Designing an antibody Fv against an Enterococcus faecalis transcriptional regulator

The target is a UvrC-family transcriptional regulator from Enterococcus faecalis, or possibly one domain of it: MVARKKYDHFGIEIGRWNRDNVVNKIECDCGQLANKVRGKHEFFECADCGRCYHKERGEYVIKKTI

The starting Fv, numbered sequentially along each chain, is: VH: QVQLQESGPGLVKPSETLSLTCTVSGGSVNDPYFHWGWIRQPPGKGLEWIGSIDHSGSTNYNPSLKSRVTISVDTSKNQFSLKMNSMTAADTAVYYCARINITLYLEDGLYVSAYNRYWGQGTLVTVSS VL: QSALTQPPSVSGAPGQRVAISCTGSSANIGDATDVHWYQQLPRTAPKLLIYGAEIRASGVPDRFSGSQSGTSASLVITGLQPEDEADYFCQSVDINTLALVFGTGTKVTVL

Co-folded model of the target and the binder:
Amino acid sequence: MVARKKYDHFGIEIGRWNRDNVVNKIECDCGQLANKVRGKHEFFECADCGRCYHKERGEYVIKKTI
Amino acid sequence: QVQLQESGPGLVKPSETLSLTCTVSGGSVNDPYFHWGWIRQPPGKGLEWIGSIDHSGSTNYNPSLKSRVTISVDTSKNQFSLKMNSMTAADTAVYYCARINITLYLEDGLYVSAYNRYWGQGTLVTVSS
Amino acid sequence: QSALTQPPSVSGAPGQRVAISCTGSSANIGDATDVHWYQQLPRTAPKLLIYGAEIRASGVPDRFSGSQSGTSASLVITGLQPEDEADYFCQSVDINTLALVFGTGTKVTVL
């Protein structure tokens, strides 16, 4: 399984050196970025493909929309 | 990328039915992640959402218009359509189609978001004798 | 369904800051829904400007910013430029009807 890329609010990839930075964006399965939804716990939406993600047990899981 | 284009008559007589079609290119009306919507704007006035449809044919309508609106989808032509009965002069407006990003999420309490990411250029419909 | 309330117009000189308010009810602006913003240039279709209360759409300059608190939202334009002269609409979802609800619109004039 390839690890999902994550980014801070500056768009800097979160890795070994900045592990404690807050995740603001994640790599979407479509190749674009999913942005954190304001005020929701670890919930992300990709405006390009419509996919949503929630962090569950340390992993970002696609959530169905209506 | 994704483009939407409205088509249909620009003039409708009072009491008759408006019929508009939106043709989608660069994307698919059968994509389960999006809804497809209609919005109108009377000249010099604000925007009014009419309704939307998803790939399965499930619809959602503005309650104030619901009694006379029908939205449908034709996946074989990659189109969706608006019919509005009993047109009056108050229905004179520019009509837009749009692709809607929609999110419904319940794990942290209710969250609902819908926004019109891509719009057609709009078509003026005039209701006149 | 009620429209979201916006001021009819705001104005500023080039380089100035203007703010556009958007006020609704707890059913259409609050913890359960986000406000989105559209820019409409004369005789054109609206264009998505801000979504999710604060996220700029692709290609939107960083002088545009959005915020939301309580039953209100705000669009702020800093460094106002002549091309910013347009109508601006906010929009949300009513959580009871699931209908999209637009604001009344604000004309921004650049002096």

The structures and effects on binding described here are computed predictions, and none has been measured.

Is VH T103→I expected to enhance or reduce affinity? It is expected to enhance it. In CDR-H3, T103 rests only against target F43. Isoleucine keeps that contact and also reaches target E45, C52 and T65. Trading a hydroxyl for a longer hydrocarbon branch probably fills this patch of strand surface better. The variant becomes the working design.

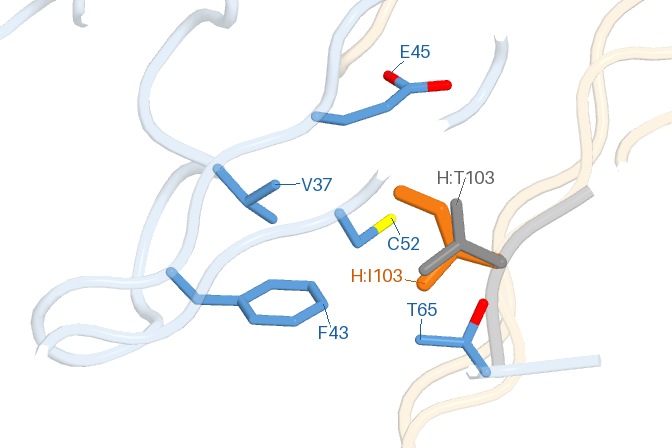
VH T103→I near target F43, E45, C52 and T65, with the old side chain gray, the new one orange and target residues blue. These views use one predicted model apiece and draw its polar contacts as dashes; the description keeps to bonds found in a majority of the models.

How would binding shift if the working design took on VH E107→D? It would probably not shift. This CDR-H3 glutamate forms a salt bridge with target K63 but sits near the like charge of target E56. The shorter aspartate keeps the bridge and avoids E56, while VH I103 loses target C52 and VH R99 loses a hydrogen bond to target A47. The changes may cancel, and E107 stays.

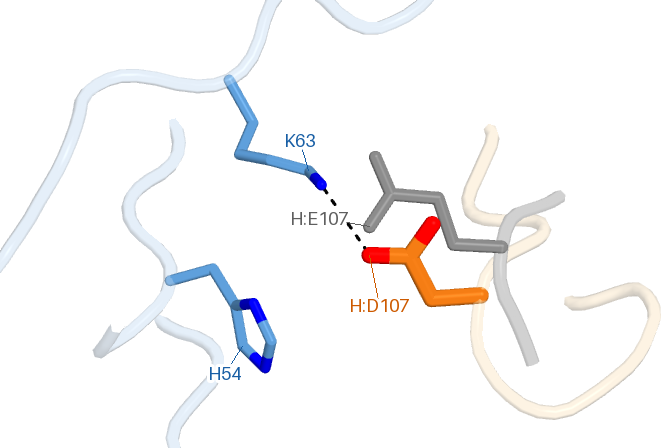
VH E107→D with target H54 and K63.

What happens to binding if we go with VH N101→Y? It is predicted to get much weaker. N101, in CDR-H3, hydrogen-bonds to the backbone of target A47, and with tyrosine there the complex cannot be placed reliably. A bulky ring probably has no room where the small amide approaches the target's main chain. N101 is retained.

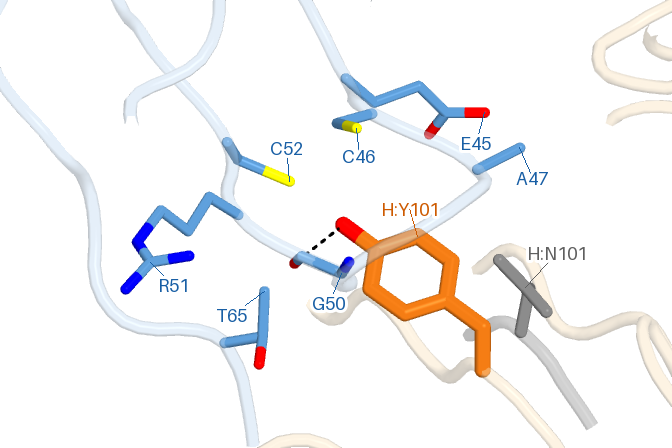
VH N101→Y with target E45, C46, A47 and G50.

In what direction, if any, would VH Y115→G move binding? Sharply downward, by prediction. This CDR-H3 tyrosine both lies against target E45 and hydrogen-bonds to it. Glycine offers neither ring nor hydroxyl and may also loosen the loop. No dependable binding mode emerges, so Y115 stays.

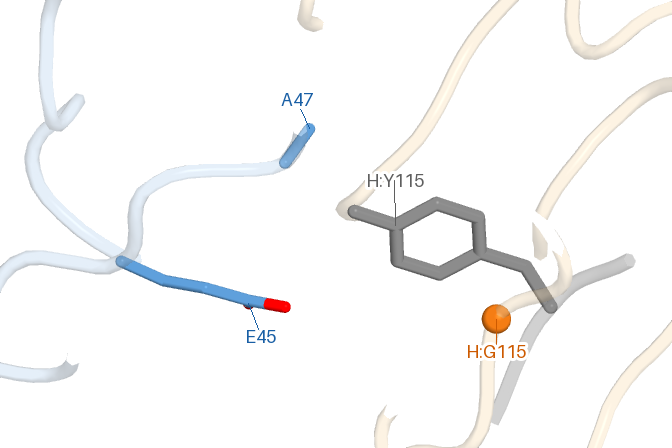
VH Y115→G with target E45 and A47.

What is the effect on affinity of VH L104→T together with VL D34→Y? Predicted affinity decreases. In CDR-H3, L104 only grazes target T65 and I66, and threonine settles against I66. In CDR-L1, tyrosine gives up the salt bridge from D34 to target R38, instead leaning on that arginine and bonding to its backbone. VL A53 and Q68 stop packing on R38, so the ring may displace useful neighbors. The cost cannot be assigned to either substitution, and both are dropped.

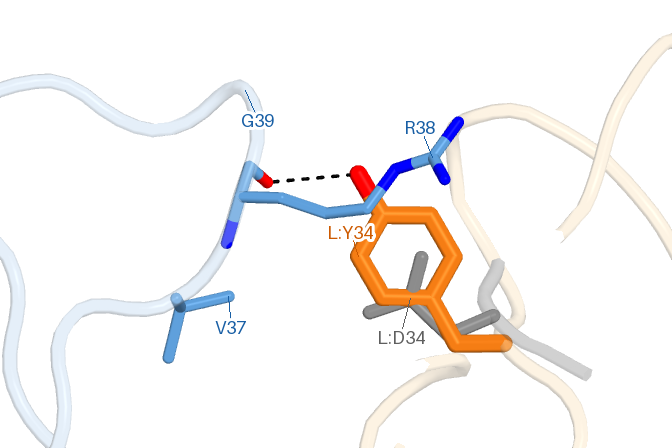
VL D34→Y with target V37, R38 and G39.

Is VH R117→N expected to raise or lower affinity? It is expected to do neither. R117, in CDR-H3, forms a salt bridge with target D48 and a hydrogen bond to the backbone of target A47. Asparagine keeps only the hydrogen bond. The bridge therefore seems dispensable, as charge pairs exposed to water often are. The working design is unchanged.

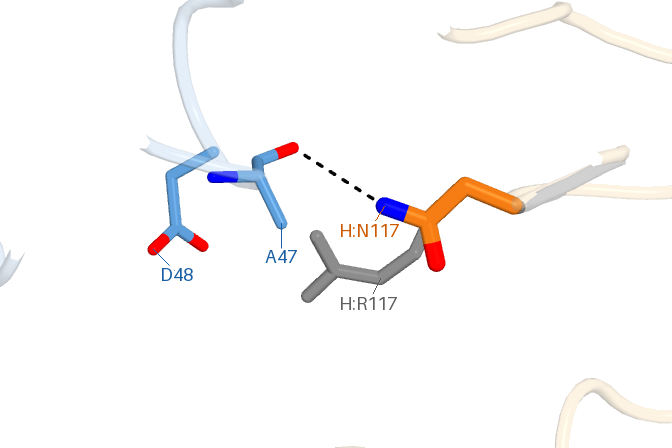
VH R117→N with target A47 and D48.

How would binding respond to VH Y33→S and VH I103→H together? It would likely weaken. Y33, in CDR-H1, covers target G50 and R51, whereas serine hardly reaches the surface. Histidine at 103 packs and hydrogen-bonds with target E45 but abandons target F43, C52 and T65. A new polar bond apparently does not repay the packing lost across both sites, and neither substitution is kept.

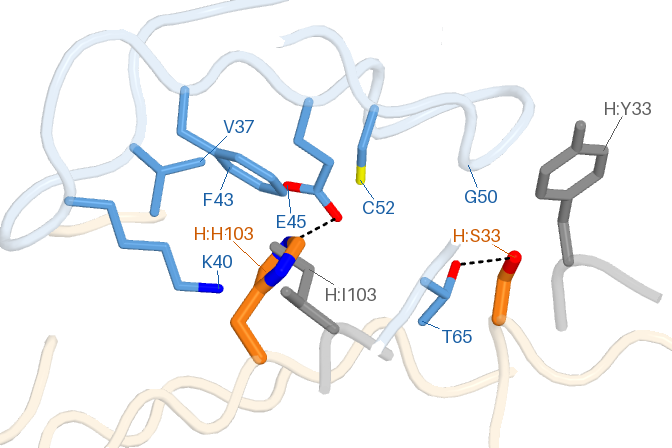
VH I103→H and Y33→S with target F43, E45, G50, C52 and T65.

What happens to binding with VH R117→L and VL D34→S? It is predicted to improve. The salt bridges to target D48 and R38 both disappear, leaving leucine just brushing target A47 and serine just brushing R38. Meanwhile, VH D108 gains hydrogen bonds to target K40 and the H41 backbone, and the VL T33 backbone bonds to R38. The benefit may come from letting nearby loops settle, though neither substitution is tested alone. Both enter the working design.

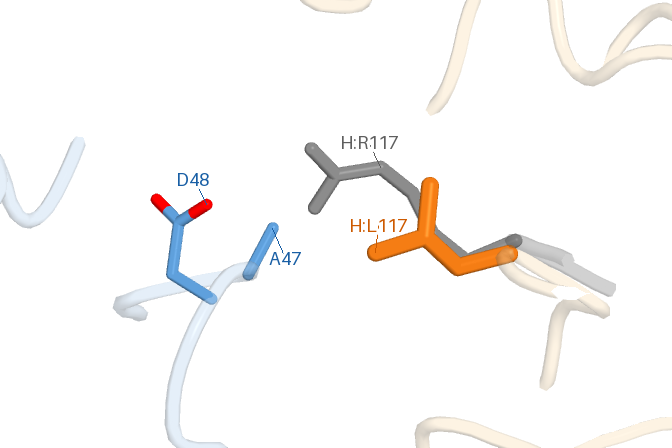
VH R117→L with target A47 and D48.

Which way would VH I103→T with VH Y115→V move binding? The prediction is steeply downward. Threonine still touches target F43 and C52 and hydrogen-bonds to target E45, but loses target T65. Valine makes no lasting contact where tyrosine held E45, and a new bond from VH Y111 to E45 does not rescue the design. Earlier variants favored isoleucine at 103 and tyrosine at 115, so both substitutions plausibly contribute. The pair is discarded.

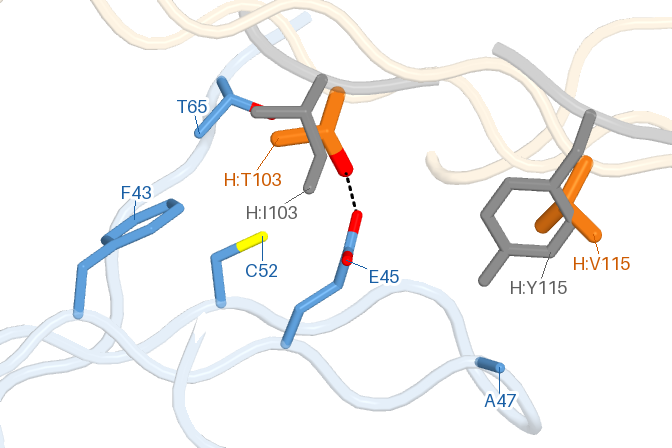
VH I103→T and Y115→V with target F43, E45, C52 and T65.

How does VH L104→Y affect affinity? It has no discernible predicted effect. Leucine now lies against target I66, while tyrosine only skims T65 and I66. This position faces the end of the target chain, where a larger side chain can probably be accommodated without adding anything. L104 remains.

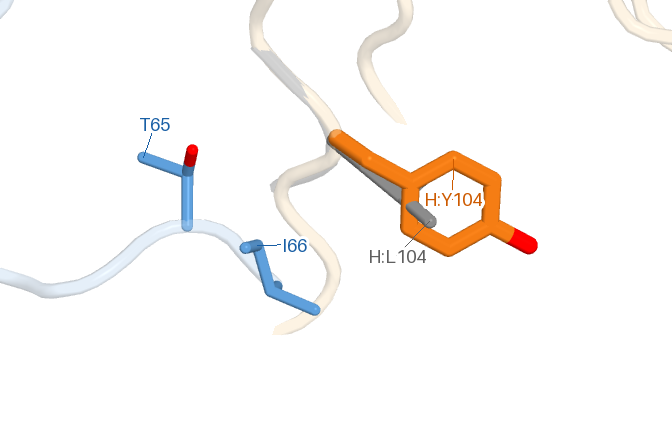
VH L104→Y with target T65 and I66.

Are VH F34→L and VH I102→F together expected to enhance or reduce affinity? They are expected to enhance it. In CDR-H1, leucine keeps the contact F34 had with target C49 but lets go of G50. In CDR-H3, I102 scarcely meets target T65, whereas phenylalanine packs against I66, a good nonpolar match. VH Y33 also reaches target I62, and VH R99 bonds to the backbone of target A47 and D48. The credit belongs to the pair, and both join the working design.

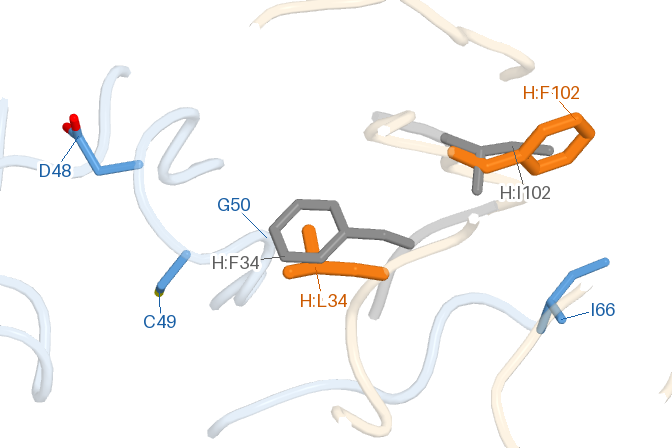
VH F34→L and I102→F with target D48, C49, G50 and I66.

How would binding shift with VH R99→M and VH L110→Y? It would likely weaken greatly, and the modelled complex has no trustworthy arrangement. Both positions are in CDR-H3. Methionine cannot supply the hydrogen bonds that R99 donates to the backbone of target A47 and D48. L110 bonds to target K40 through its own backbone, which tyrosine could in principle do too. That makes losing arginine the likelier cause, without proving it. Neither substitution is kept.

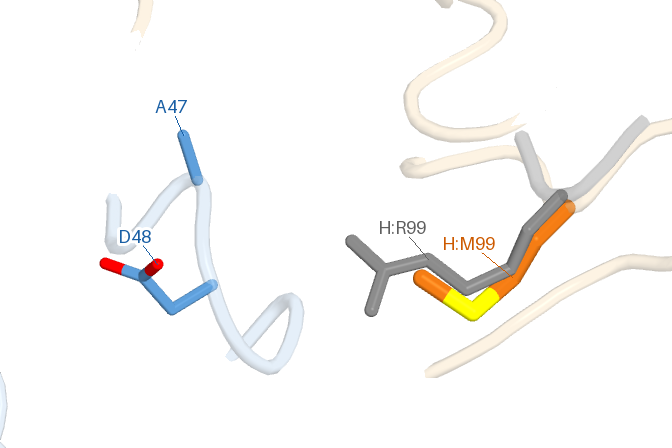
VH R99→M with target A47 and D48.

What happens to binding if we go with VH N101→W? It is predicted to get far weaker. Tryptophan spreads over target A47, D48, C49 and G50 but loses the hydrogen bond from asparagine to the A47 backbone. VH R99 also loses its bond to A47, and VH Y33 and L34 come away from target G50 and C49. As with tyrosine, the ring seems to crowd a close fit, so touching more residues is no advantage. N101 stays.

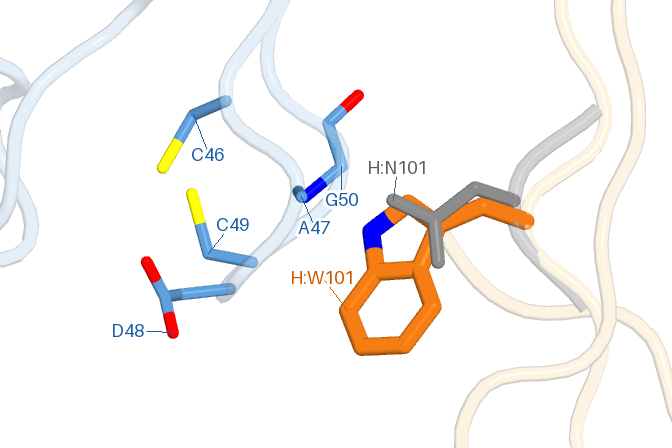
VH N101→W with target A47, D48, C49 and G50.

In what direction would VH D31→R with VH L104→T move binding? Strongly downward, according to the prediction. At 31, in CDR-H1, either residue only brushes target C49. Threonine at 104 still contacts target I66, but the main-chain hydrogen bond that L104 now makes with target T65 is gone. Threonine has appeared in another unfavorable pair, which makes it suspect, although the charge reversal could also matter. These modest contact changes do not explain so large a drop. Both substitutions are set aside.

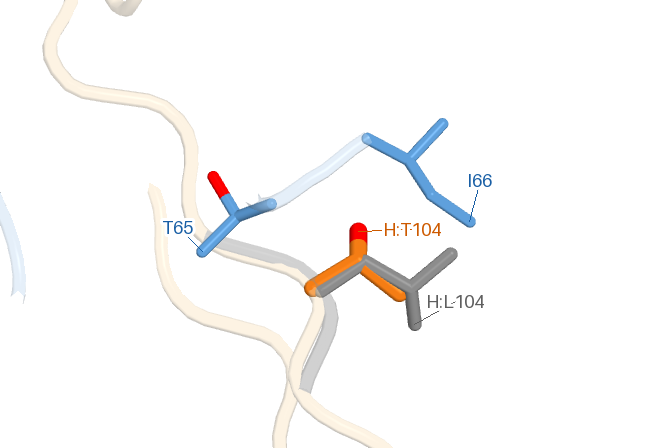
VH L104→T with target T65 and I66.

What do VH D108→N and VH Y111→G do to affinity? Predicted affinity decreases greatly. In CDR-H3, D108 hydrogen-bonds to target K40 and the H41 backbone, while Y111 lies across target V37 and K40. Their replacements retain only a faint touch on K40. VH Y105 moves onto V37 and K40, but VH I103 loses target F43. Removing the ring and the charge together probably undoes the hold on this target loop, so D108 and Y111 stay.

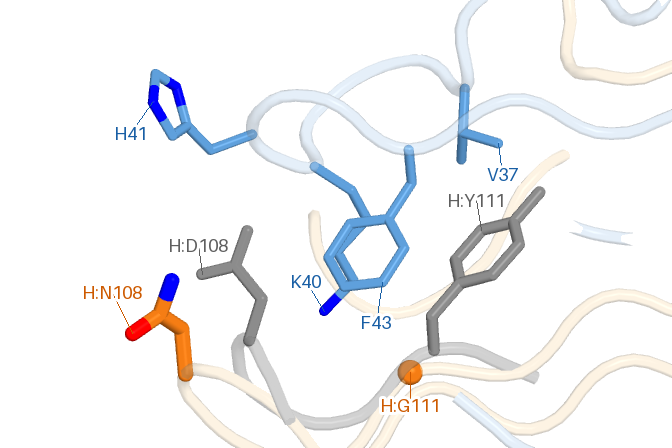
VH D108→N and Y111→G with target V37, K40, H41 and F43.

Is VH Y33→V expected to strengthen or weaken binding? It is expected to weaken it. Valine still meets target G50 and R51 but falls short of I62. VH L34 and N101 also lose packing on target C49 and A47, and a new salt bridge from VH D31 to target R51 does not compensate. Tyrosine's reach seems to matter, consistent with the earlier variant containing serine. Y33 is retained.

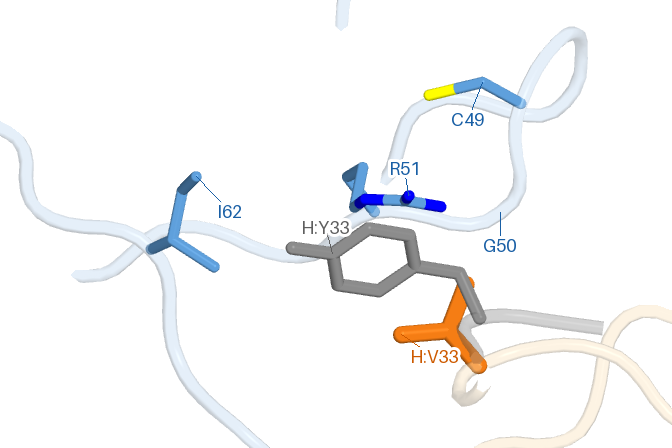
VH Y33→V with target G50, R51 and I62.

How would binding change if the working design took on VH Y33→I and VH R99→E? It would likely weaken severely, and no convincing placement on the target is found. Isoleucine lacks the ring that spans target G50, R51 and I62. Glutamate cannot donate arginine's hydrogen bonds to the backbone of target A47 and D48, and it brings negative charge near D48. Either change could hurt, and neither is kept.

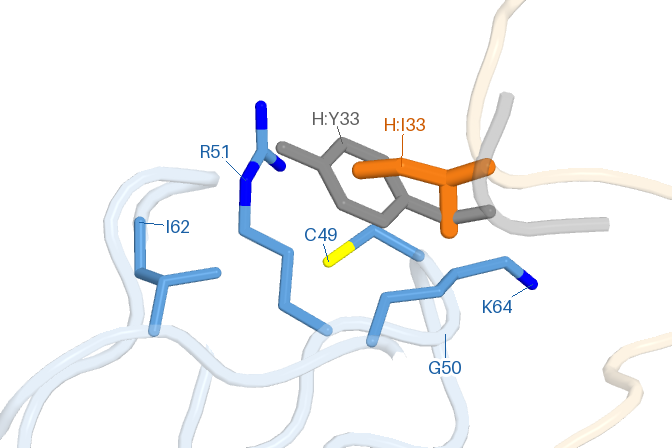
VH Y33→I with target G50, R51 and I62.

The best design overall carries VH F34→L, I102→F, T103→I and R117→L with VL D34→S. Its modelled interface is confident, and it is predicted to bind far better than the starting Fv: VH: QVQLQESGPGLVKPSETLSLTCTVSGGSVNDPYLHWGWIRQPPGKGLEWIGSIDHSGSTNYNPSLKSRVTISVDTSKNQFSLKMNSMTAADTAVYYCARINFILYLEDGLYVSAYNLYWGQGTLVTVSS VL: QSALTQPPSVSGAPGQRVAISCTGSSANIGDATSVHWYQQLPRTAPKLLIYGAEIRASGVPDRFSGSQSGTSASLVITGLQPEDEADYFCQSVDINTLALVFGTGTKVTVL

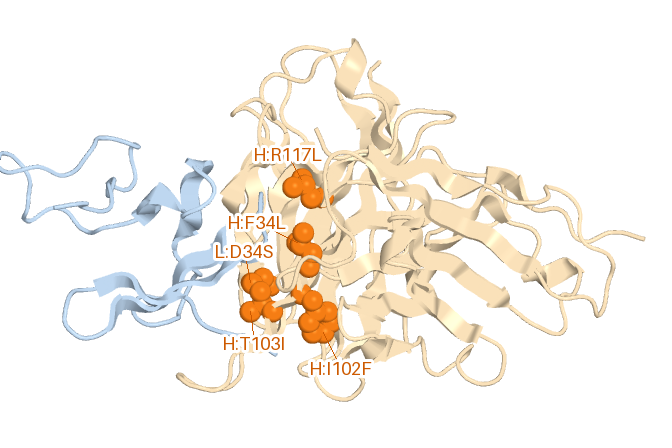
The whole final complex, with the target pale blue, the binder pale orange and side chains that differ from the start as orange spheres.

The predictions favor a binder that holds this target mainly through CDR-H3, combining nonpolar packing with hydrogen bonds to the target's backbone. The clearest single gain is isoleucine at VH 103, against target F43, E45, C52 and T65. Target A47 and D48 are best met by a small amide at VH 101 and, judging from paired substitutions, arginine at VH 99. Tyrosine is favored at VH 115 for target E45, and at VH 33 for target G50, R51 and I62.

Other preferences rest only on pairs: VH D108 with Y111 for the target loop around K40, VH L34 with F102 for target C49 and I66, and uncharged VH L117 with VL S34 in place of salt bridges to target D48 and R38. There is latitude at VH 107, which accepts either acid beside target K63, and at VH 104, which accepts leucine or tyrosine.

The predictions argue against large rings at VH 101 and against shrinking the tyrosines at VH 33 and 115. They also caution against replacing VH R99, putting threonine at VH 104, or trading the packing of VH I103 for a hydrogen bond.